Q: A methionine on one helix of the target, a bacterial C40 family peptidase, sits ringed by the side chains of a nanobody.

The target is: MTQTESAILAHARRCAPAESCGFVISTPEGEWYIPCVNISAEPEAYFRIAPEDWLRAEMQVEFVALVHSHPGGLAWLSEADRRLQIKSALSWWLVWRAEINKFLCVTP

The starting nanobody is: QLQLVESGGGLVQAGGSMRLSCAASGSSIDFLTGWHRQAPGKQRELVAAISFIGTMYDDSVKGRFTISRDNTKNTVYLQMNSLKVEDTAVYYCARKESGLTDDLYWGQGTQVTVSS

Co-folded model of the target and the binder:
Amino acid sequence: MTQTESAILAHARRCAPAESCGFVISTPEGEWYIPCVNISAEPEAYFRIAPEDWLRAEMQVEFVALVHSHPGGLAWLSEADRRLQIKSALSWWLVWRAEINKFLCVTP
Amino acid sequence: QLQLVESGGGLVQAGGSMRLSCAASGSSIDFLTGWHRQAPGKQRELVAAISFIGTMYDDSVKGRFTISRDNTKNTVYLQMNSLKVEDTAVYYCARKESGLTDDLYWGQGTQVTVSS
Repeated sequence: MTQTESAILAHARRCAPAESCGFVISTPEGEWYIPCVNISAEPEAYFRIAPEDWLRAEMQVEFVALVHSHPGGLAWLSEADRRLQIKSALSWWLVWRAEINKFLCVTP
Repeated sequence: QLQLVESGGGLVQAGGSMRLSCAASGSSIDFLTGWHRQAPGKQRELVAAISFIGTMYDDSVKGRFTISRDNTKNTVYLQMNSLKVEDTAVYYCARKESGLTDDLYWGQGTQVTVSS
């Protein structure tokens, strides 16, 4: 388990039963997890990252993935998540029961 | 090939207003565009950004600067109001293409000079 993955899982535990969210970024020193605040009005069922946090990160660093958790949900992305993933053109990683499921987004 | 053309800079008195434009060639779906500035002897800093998800502003410009886009012209604007001498810098637009590319594309910059 990488330090990035350990940080992701720790953040998900701290946020439960609310969904955690954040980003994995790439630097010359390796991958890092950047935790974000879930600003959703229904944080146990949905996540929302403030646009300010998303845009600041995306403009300053190389993104690897968007990350969120399903503490009481399913091990896969919802239909709404998939629609947003397509628009974002990012890989999304999902935390479920201390597992990290990675969903690649590939451009044709 | 993506190309960015900045315009709108110049000399303005403190308290004044100015609008910068960043026109991009090519298809413009769900792109990230940011305005950066670099004052003499300082590091380049992100000032504002816009994409399909929303907008972002540095604290130093909140309430004074507004970023917007016109997708019909493939152009992003930075409206700068209540300008201060410390806003003097070369302003650069940068665009990150959506998808799997991580490359930033930079304009050549436009000088903004705010006189007291």

How do they meet?

A: That methionine, Met59, touches the binder's Leu32, His36, Leu46 and Leu104, numbering sequentially along each chain. The binder's CDR2 loop covers target Pro51, Trp54 and Leu55 and reaches a second helix at Leu84, Lys87 and Ser88. All structures and outcomes here are computed, with nothing measured in a laboratory.

Q: Is the nanobody substitution I53R favourable for binding?

A: No, it is predicted to be very unfavourable, so the start remains the running best. In CDR2, Ile53 rests against target Pro51, Trp54 and Leu55, whereas the arginine mutant cannot be placed reliably. A charge probably suits this hydrophobic patch poorly.

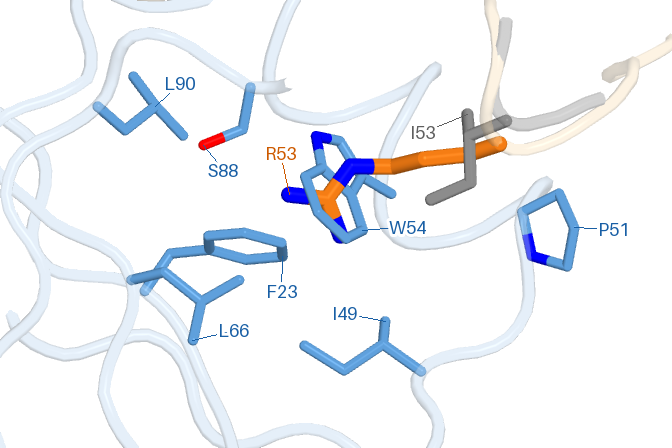
I53R laid onto the earlier pose, with the old side chain gray, the new one orange, and target residues including Pro51 and Trp54 blue. Only one of the repeated predictions is pictured each time, with dashes for its possible hydrogen bonds; some don't hold up in repeat predictions, and the text doesn't count them.

Q: What does F31R do to the strength of the complex?

A: It greatly strengthens the modelled complex, and this mutant becomes the running best. Phe31 in CDR1 has no steady partner, but arginine forms a salt bridge with target Glu58 and touches Ala89. The charge pairing likely explains the gain.

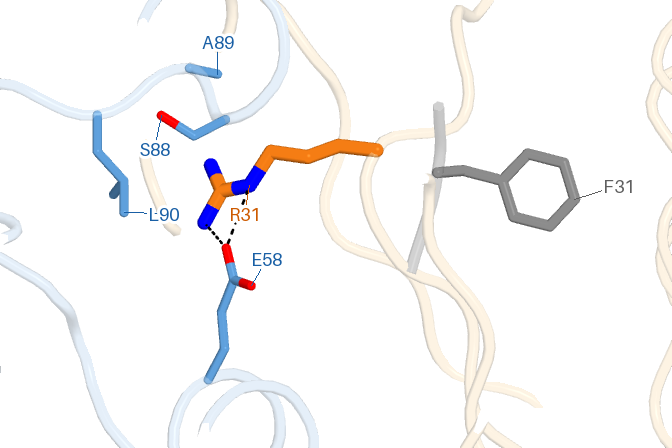
F31R with target Glu58, Ser88, Ala89 and Leu90.

Q: Does G34E hold the target more firmly than the running best does?

A: No, far less firmly, by prediction. Gly34 in CDR1 only grazes target Met59. Glutamate presses against it, while binder Ile53 loses target Leu55 and binder Lys96 stops resting on target Glu58. Crowding an acid against methionine may unsettle the interface.

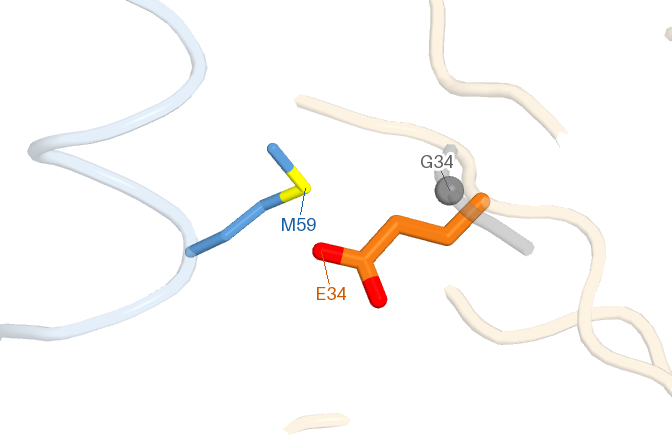
G34E beside target Met59.

Q: Is G99P a favourable change?

A: Yes, it is predicted to be favourable, and it joins F31R in the running best. Gly99 in CDR3 makes no lasting contact. Proline nestles among target Glu58, Phe63, Ala89 and Leu90, with a backbone-to-backbone hydrogen bond to Phe63. Its ring plausibly fills a hollow while stiffening the loop.

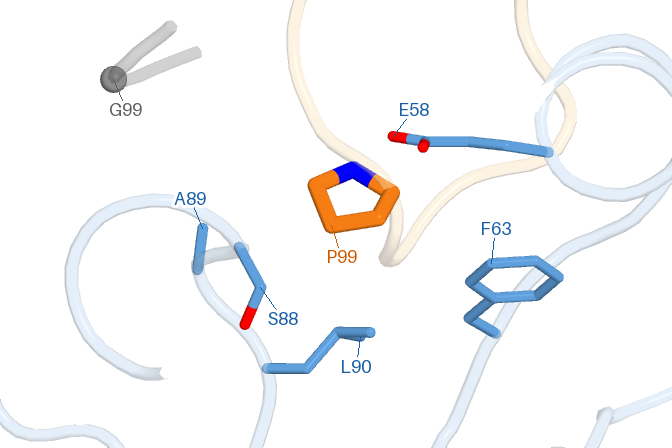
G99P, the old binder laid onto the new pose, with target Glu58, Phe63, Ala89 and Leu90.

Q: How does L100F affect the strength of the complex?

A: It weakens the predicted complex sharply. Leu100 in CDR3 only skims the target, while phenylalanine lies against target Phe63, Val64, Ala89 and Leu90. The closer contact does not explain the loss.

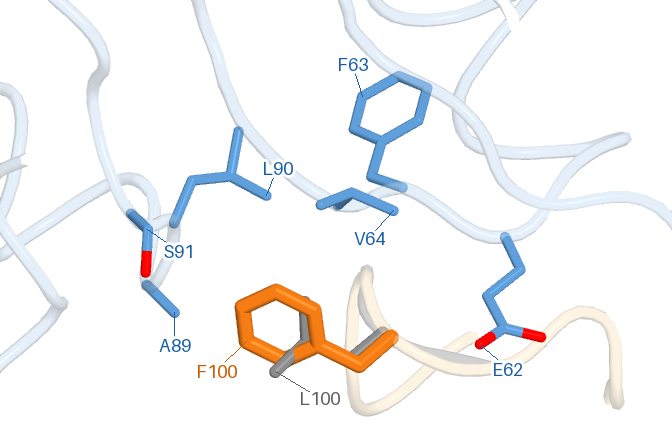
L100F with target Phe63, Val64, Ala89 and Leu90.

Q: Is the target bound more firmly with K96N?

A: No, the expected hold is much weaker. Lys96 in CDR3 lies along target Glu58 and hydrogen-bonds to the backbones of Glu58 and Val61. Asparagine keeps only the bond to Glu58, probably lacking the reach for both.

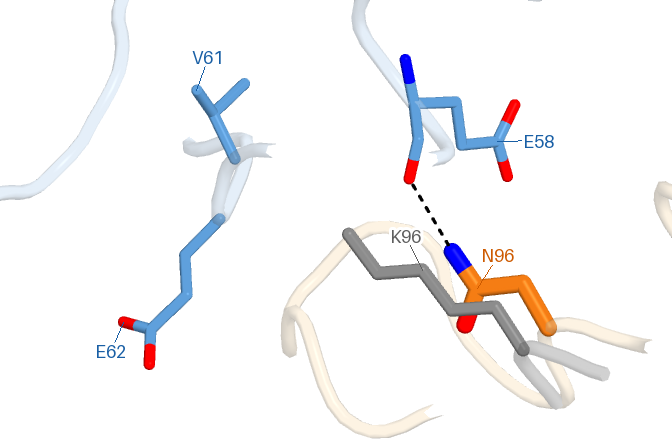
K96N with target Glu58, Val61 and Glu62.

Q: Does L100Y favour binding?

A: No, it is computed to be unfavourable. Unlike the lightly touching leucine, tyrosine leans on target Phe63, Val64 and Leu90 and hydrogen-bonds to the backbones of Ala89 and Ser91. However, binder Arg31 loses its bond to target Lys87, and binder Pro99 loses target Glu58. An aromatic ring may be too bulky here.

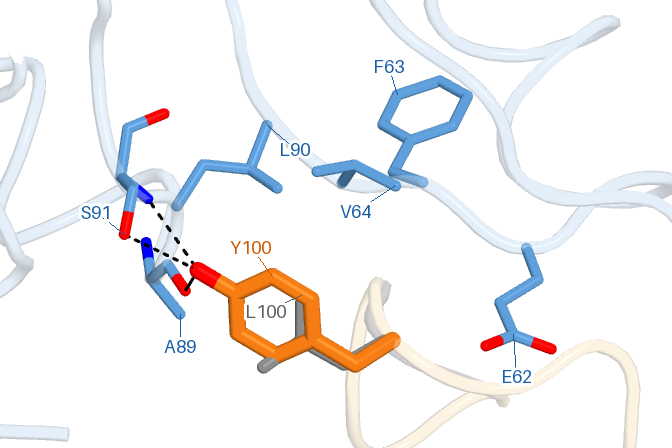
L100Y with target Phe63, Val64, Ala89, Leu90 and Ser91.

Q: What does R31Q do to binding strength?

A: It lowers the predicted strength. Binder Arg31 pairs with target Glu58 and hydrogen-bonds to the backbones of Lys87 and Ser88, while glutamine merely brushes Lys87. Polarity alone apparently cannot replace arginine's charge and length.

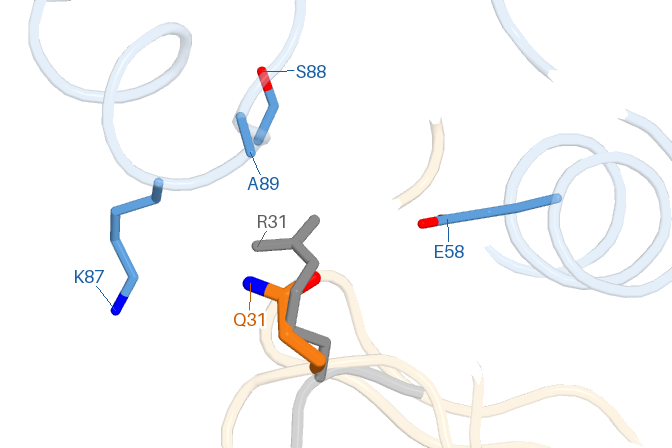
R31Q with target Glu58, Lys87 and Ser88.

Q: Does M56F give a firmer hold?

A: No, the modelled hold is looser. Met56 in CDR2 touches target Glu52 and Leu55. Phenylalanine adds target Arg56, but binder Ala49 loses its contact with Leu55. A rigid ring may fit this helix less well than a flexible chain.

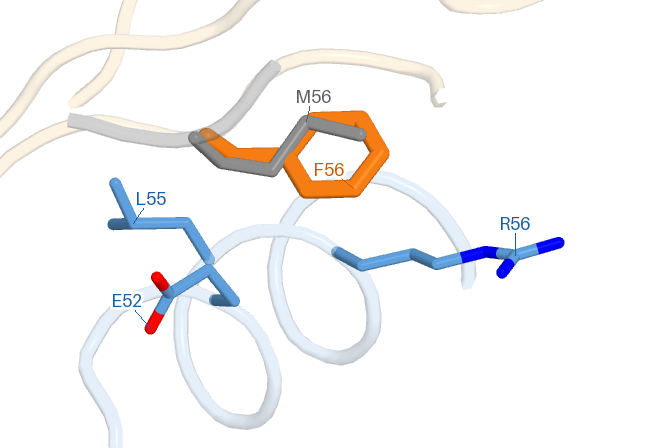
M56F with target Glu52, Leu55 and Arg56.

Q: Is G54L favourable?

A: No, the prediction is strongly unfavourable. Gly54 in CDR2 sits just within reach of target Pro51 and Leu55, and with leucine no dependable arrangement emerges. The loop may need glycine's small size or backbone freedom.

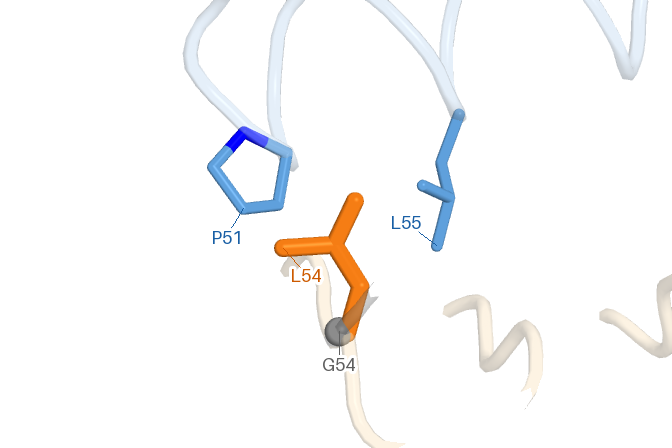
G54L laid onto the earlier pose, with target Pro51 and Leu55.

Q: What does A94Y do to the strength of the complex?

A: Nothing notable is predicted, so alanine stays. At the base of CDR3, tyrosine turns a glancing contact with target Met59 into a full one, while binder Lys62 loses its salt bridge to target Glu52. Gains and losses may cancel.

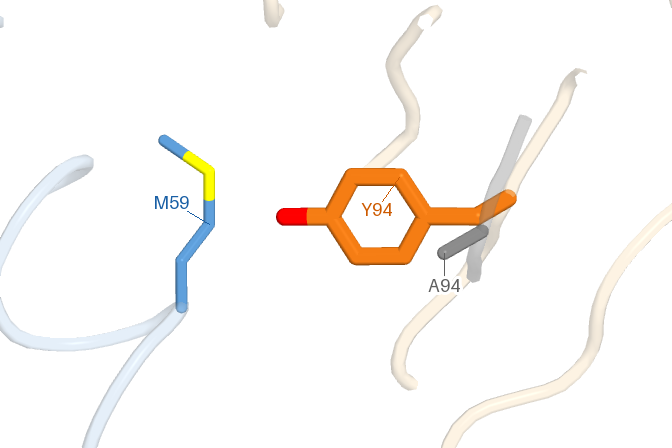
A94Y beside target Met59.

Q: Does P99M leave the target more firmly bound?

A: No, much less firmly in the prediction. Methionine keeps proline's backbone bond to target Phe63 and trades Ala89 for Trp54 and Ser88, while binder Ile53 loses target Pro51. Proline's compact, rigid shape seems to matter more than reach.

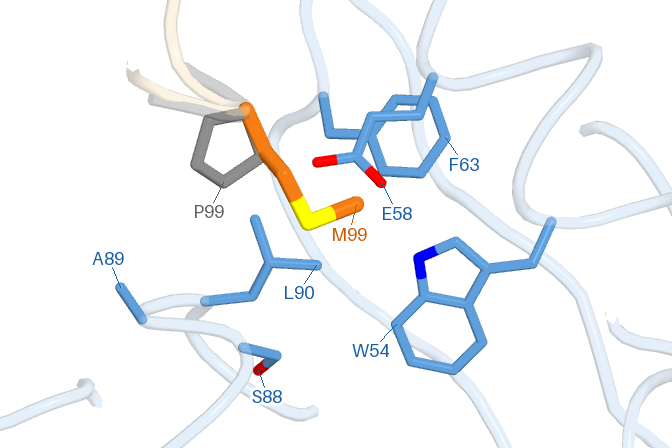
P99M with target Trp54, Glu58, Phe63 and Ser88.

Q: Is T55W good for binding?

A: It is predicted to be neutral and is not kept. Either residue at this CDR2 position only skirts target Pro51, Glu52 and Leu55, so the added bulk probably stays outside the interface.

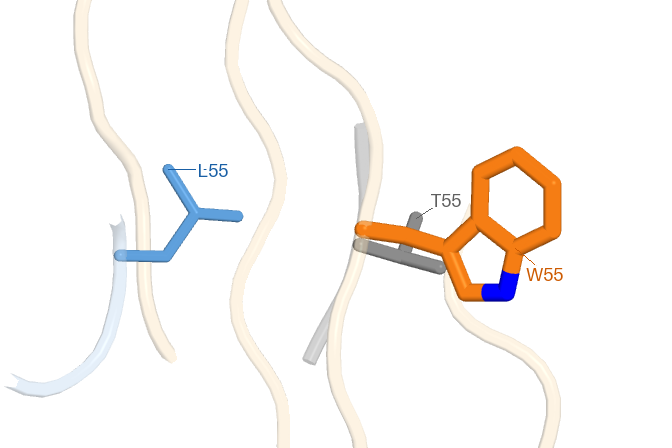
T55W beside target Leu55.

Q: How does A49I change the strength of the complex?

A: It weakens the computed complex. Ala49 in CDR2 touches target Leu55, and isoleucine reaches Met59 too. The contacts give no clear cause, though a branched side chain may be cramped here.

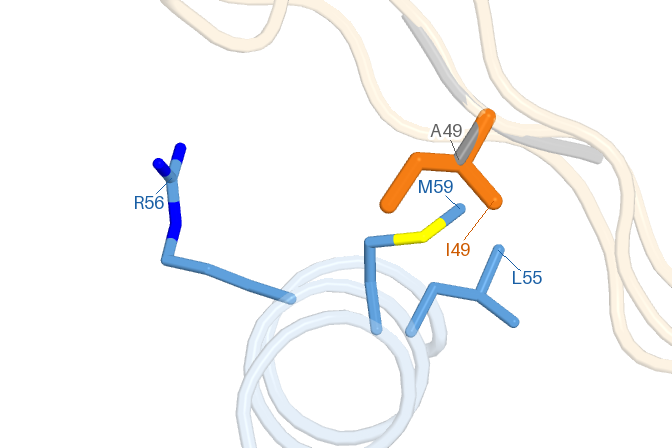
A49I with target Leu55, Arg56 and Met59.

Q: Is the hold firmer with L32K?

A: No, it is expected to be far weaker. Leu32 in CDR1 lies against target Glu58 and Met59, and the lysine mutant finds no trustworthy placement. Despite the nearby acid, this spot appears to need a hydrophobic side chain.

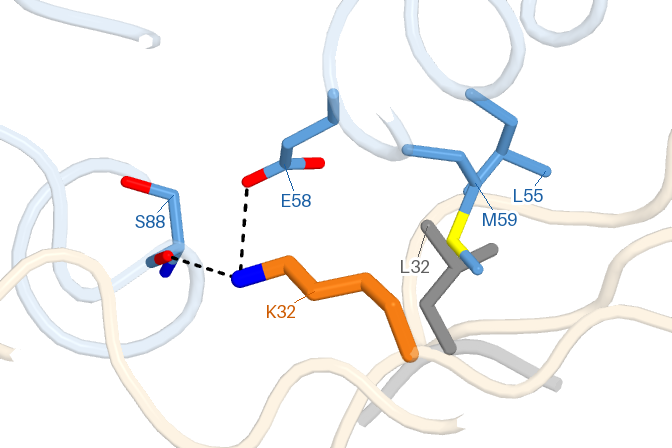
L32K with target Leu55, Glu58 and Met59.

Q: Is K96S a favourable substitution?

A: No, it is modelled as highly unfavourable, and how this mutant sits is uncertain. Serine is presumably too short to span the target backbone at Glu58 and Val61 as lysine does, and it lacks the charge.

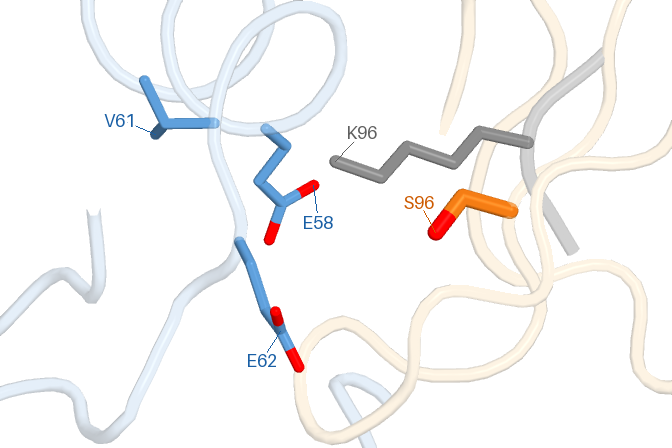
K96S with target Glu58, Val61 and Glu62.

Q: What does D102H do to binding strength?

A: Nothing notable in the prediction, so aspartate stays. Asp102 in CDR3 sits near the like charge of target Glu62, and histidine replaces that pairing with a hydrogen bond. The contacts leave the lack of benefit unexplained.

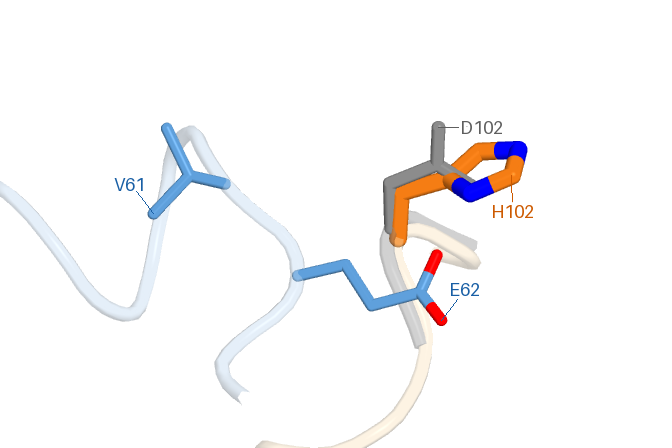
D102H with target Val61 and Glu62.

Q: Does K96F bind more firmly than the running best?

A: No, predicted binding is far weaker, with no reliable pose. Phenylalanine's side chain cannot donate the hydrogen bonds that lysine gives target Glu58 and Val61. Together with asparagine and serine, it suggests that this position needs a long, positively charged donor.

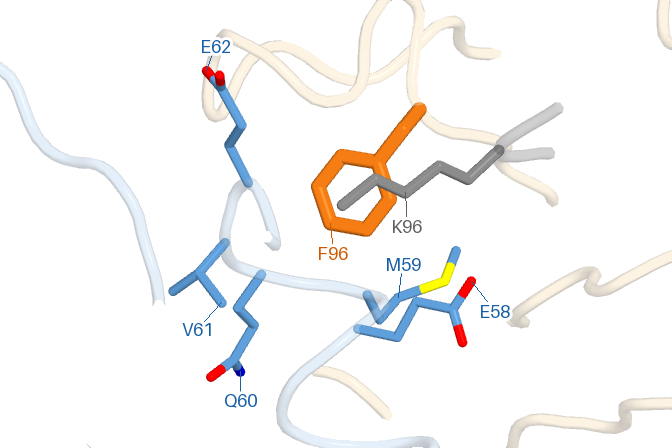
K96F laid onto the earlier pose, with target Glu58, Met59 and Val61.

Q: Is Y57F favourable for binding?

A: It is computed to be neither favourable nor harmful, so tyrosine stays. Tyr57 in CDR2 hardly reaches target Glu52 and Arg56, and phenylalanine grazes only Arg56. The hydroxyl seems to contribute little.

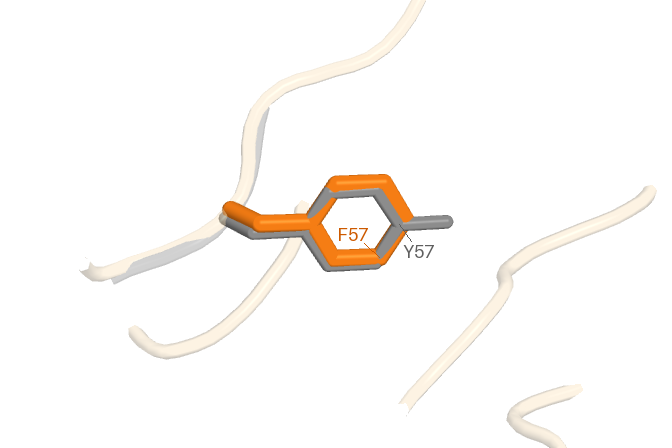
Y57F, with no target residue close enough to be drawn.

Q: Which design ranks best overall?

A: F31R+G99P, which has a confidently modelled interface and is predicted to bind far better than the start.

Its sequence is: QLQLVESGGGLVQAGGSMRLSCAASGSSIDRLTGWHRQAPGKQRELVAAISFIGTMYDDSVKGRFTISRDNTKNTVYLQMNSLKVEDTAVYYCARKESPLTDDLYWGQGTQVTVSS

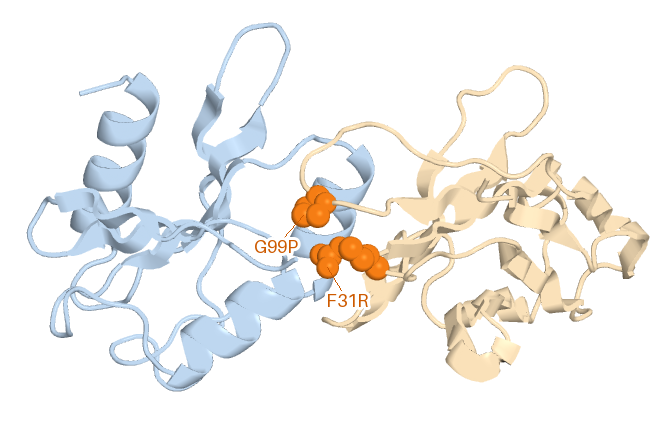
The whole final complex, target pale blue and binder pale orange, with the F31R+G99P side chains as orange spheres.

Q: What does this target want from a binder?

A: The predictions favour long, positive side chains around target Glu58: binder Arg31 for the salt bridge, and binder Lys96 for hydrogen bonds to the backbone. They favour a compact proline at binder position 99, against target Phe63, Ala89 and Leu90. They also favour hydrophobic cover along the helix, with binder Leu32 on target Met59 and binder Ile53 on target Pro51, Trp54 and Leu55.

In the binder, they argue against the charges tried at 32, 34 and 53, larger side chains at 49 and 54, and aromatic rings at 56 and 100. Positions 55, 57, 94 and 102 tolerate their substitutions without gain. Extra contact alone is a poor guide, since several bulkier mutants touch more of the target yet are predicted to bind less well.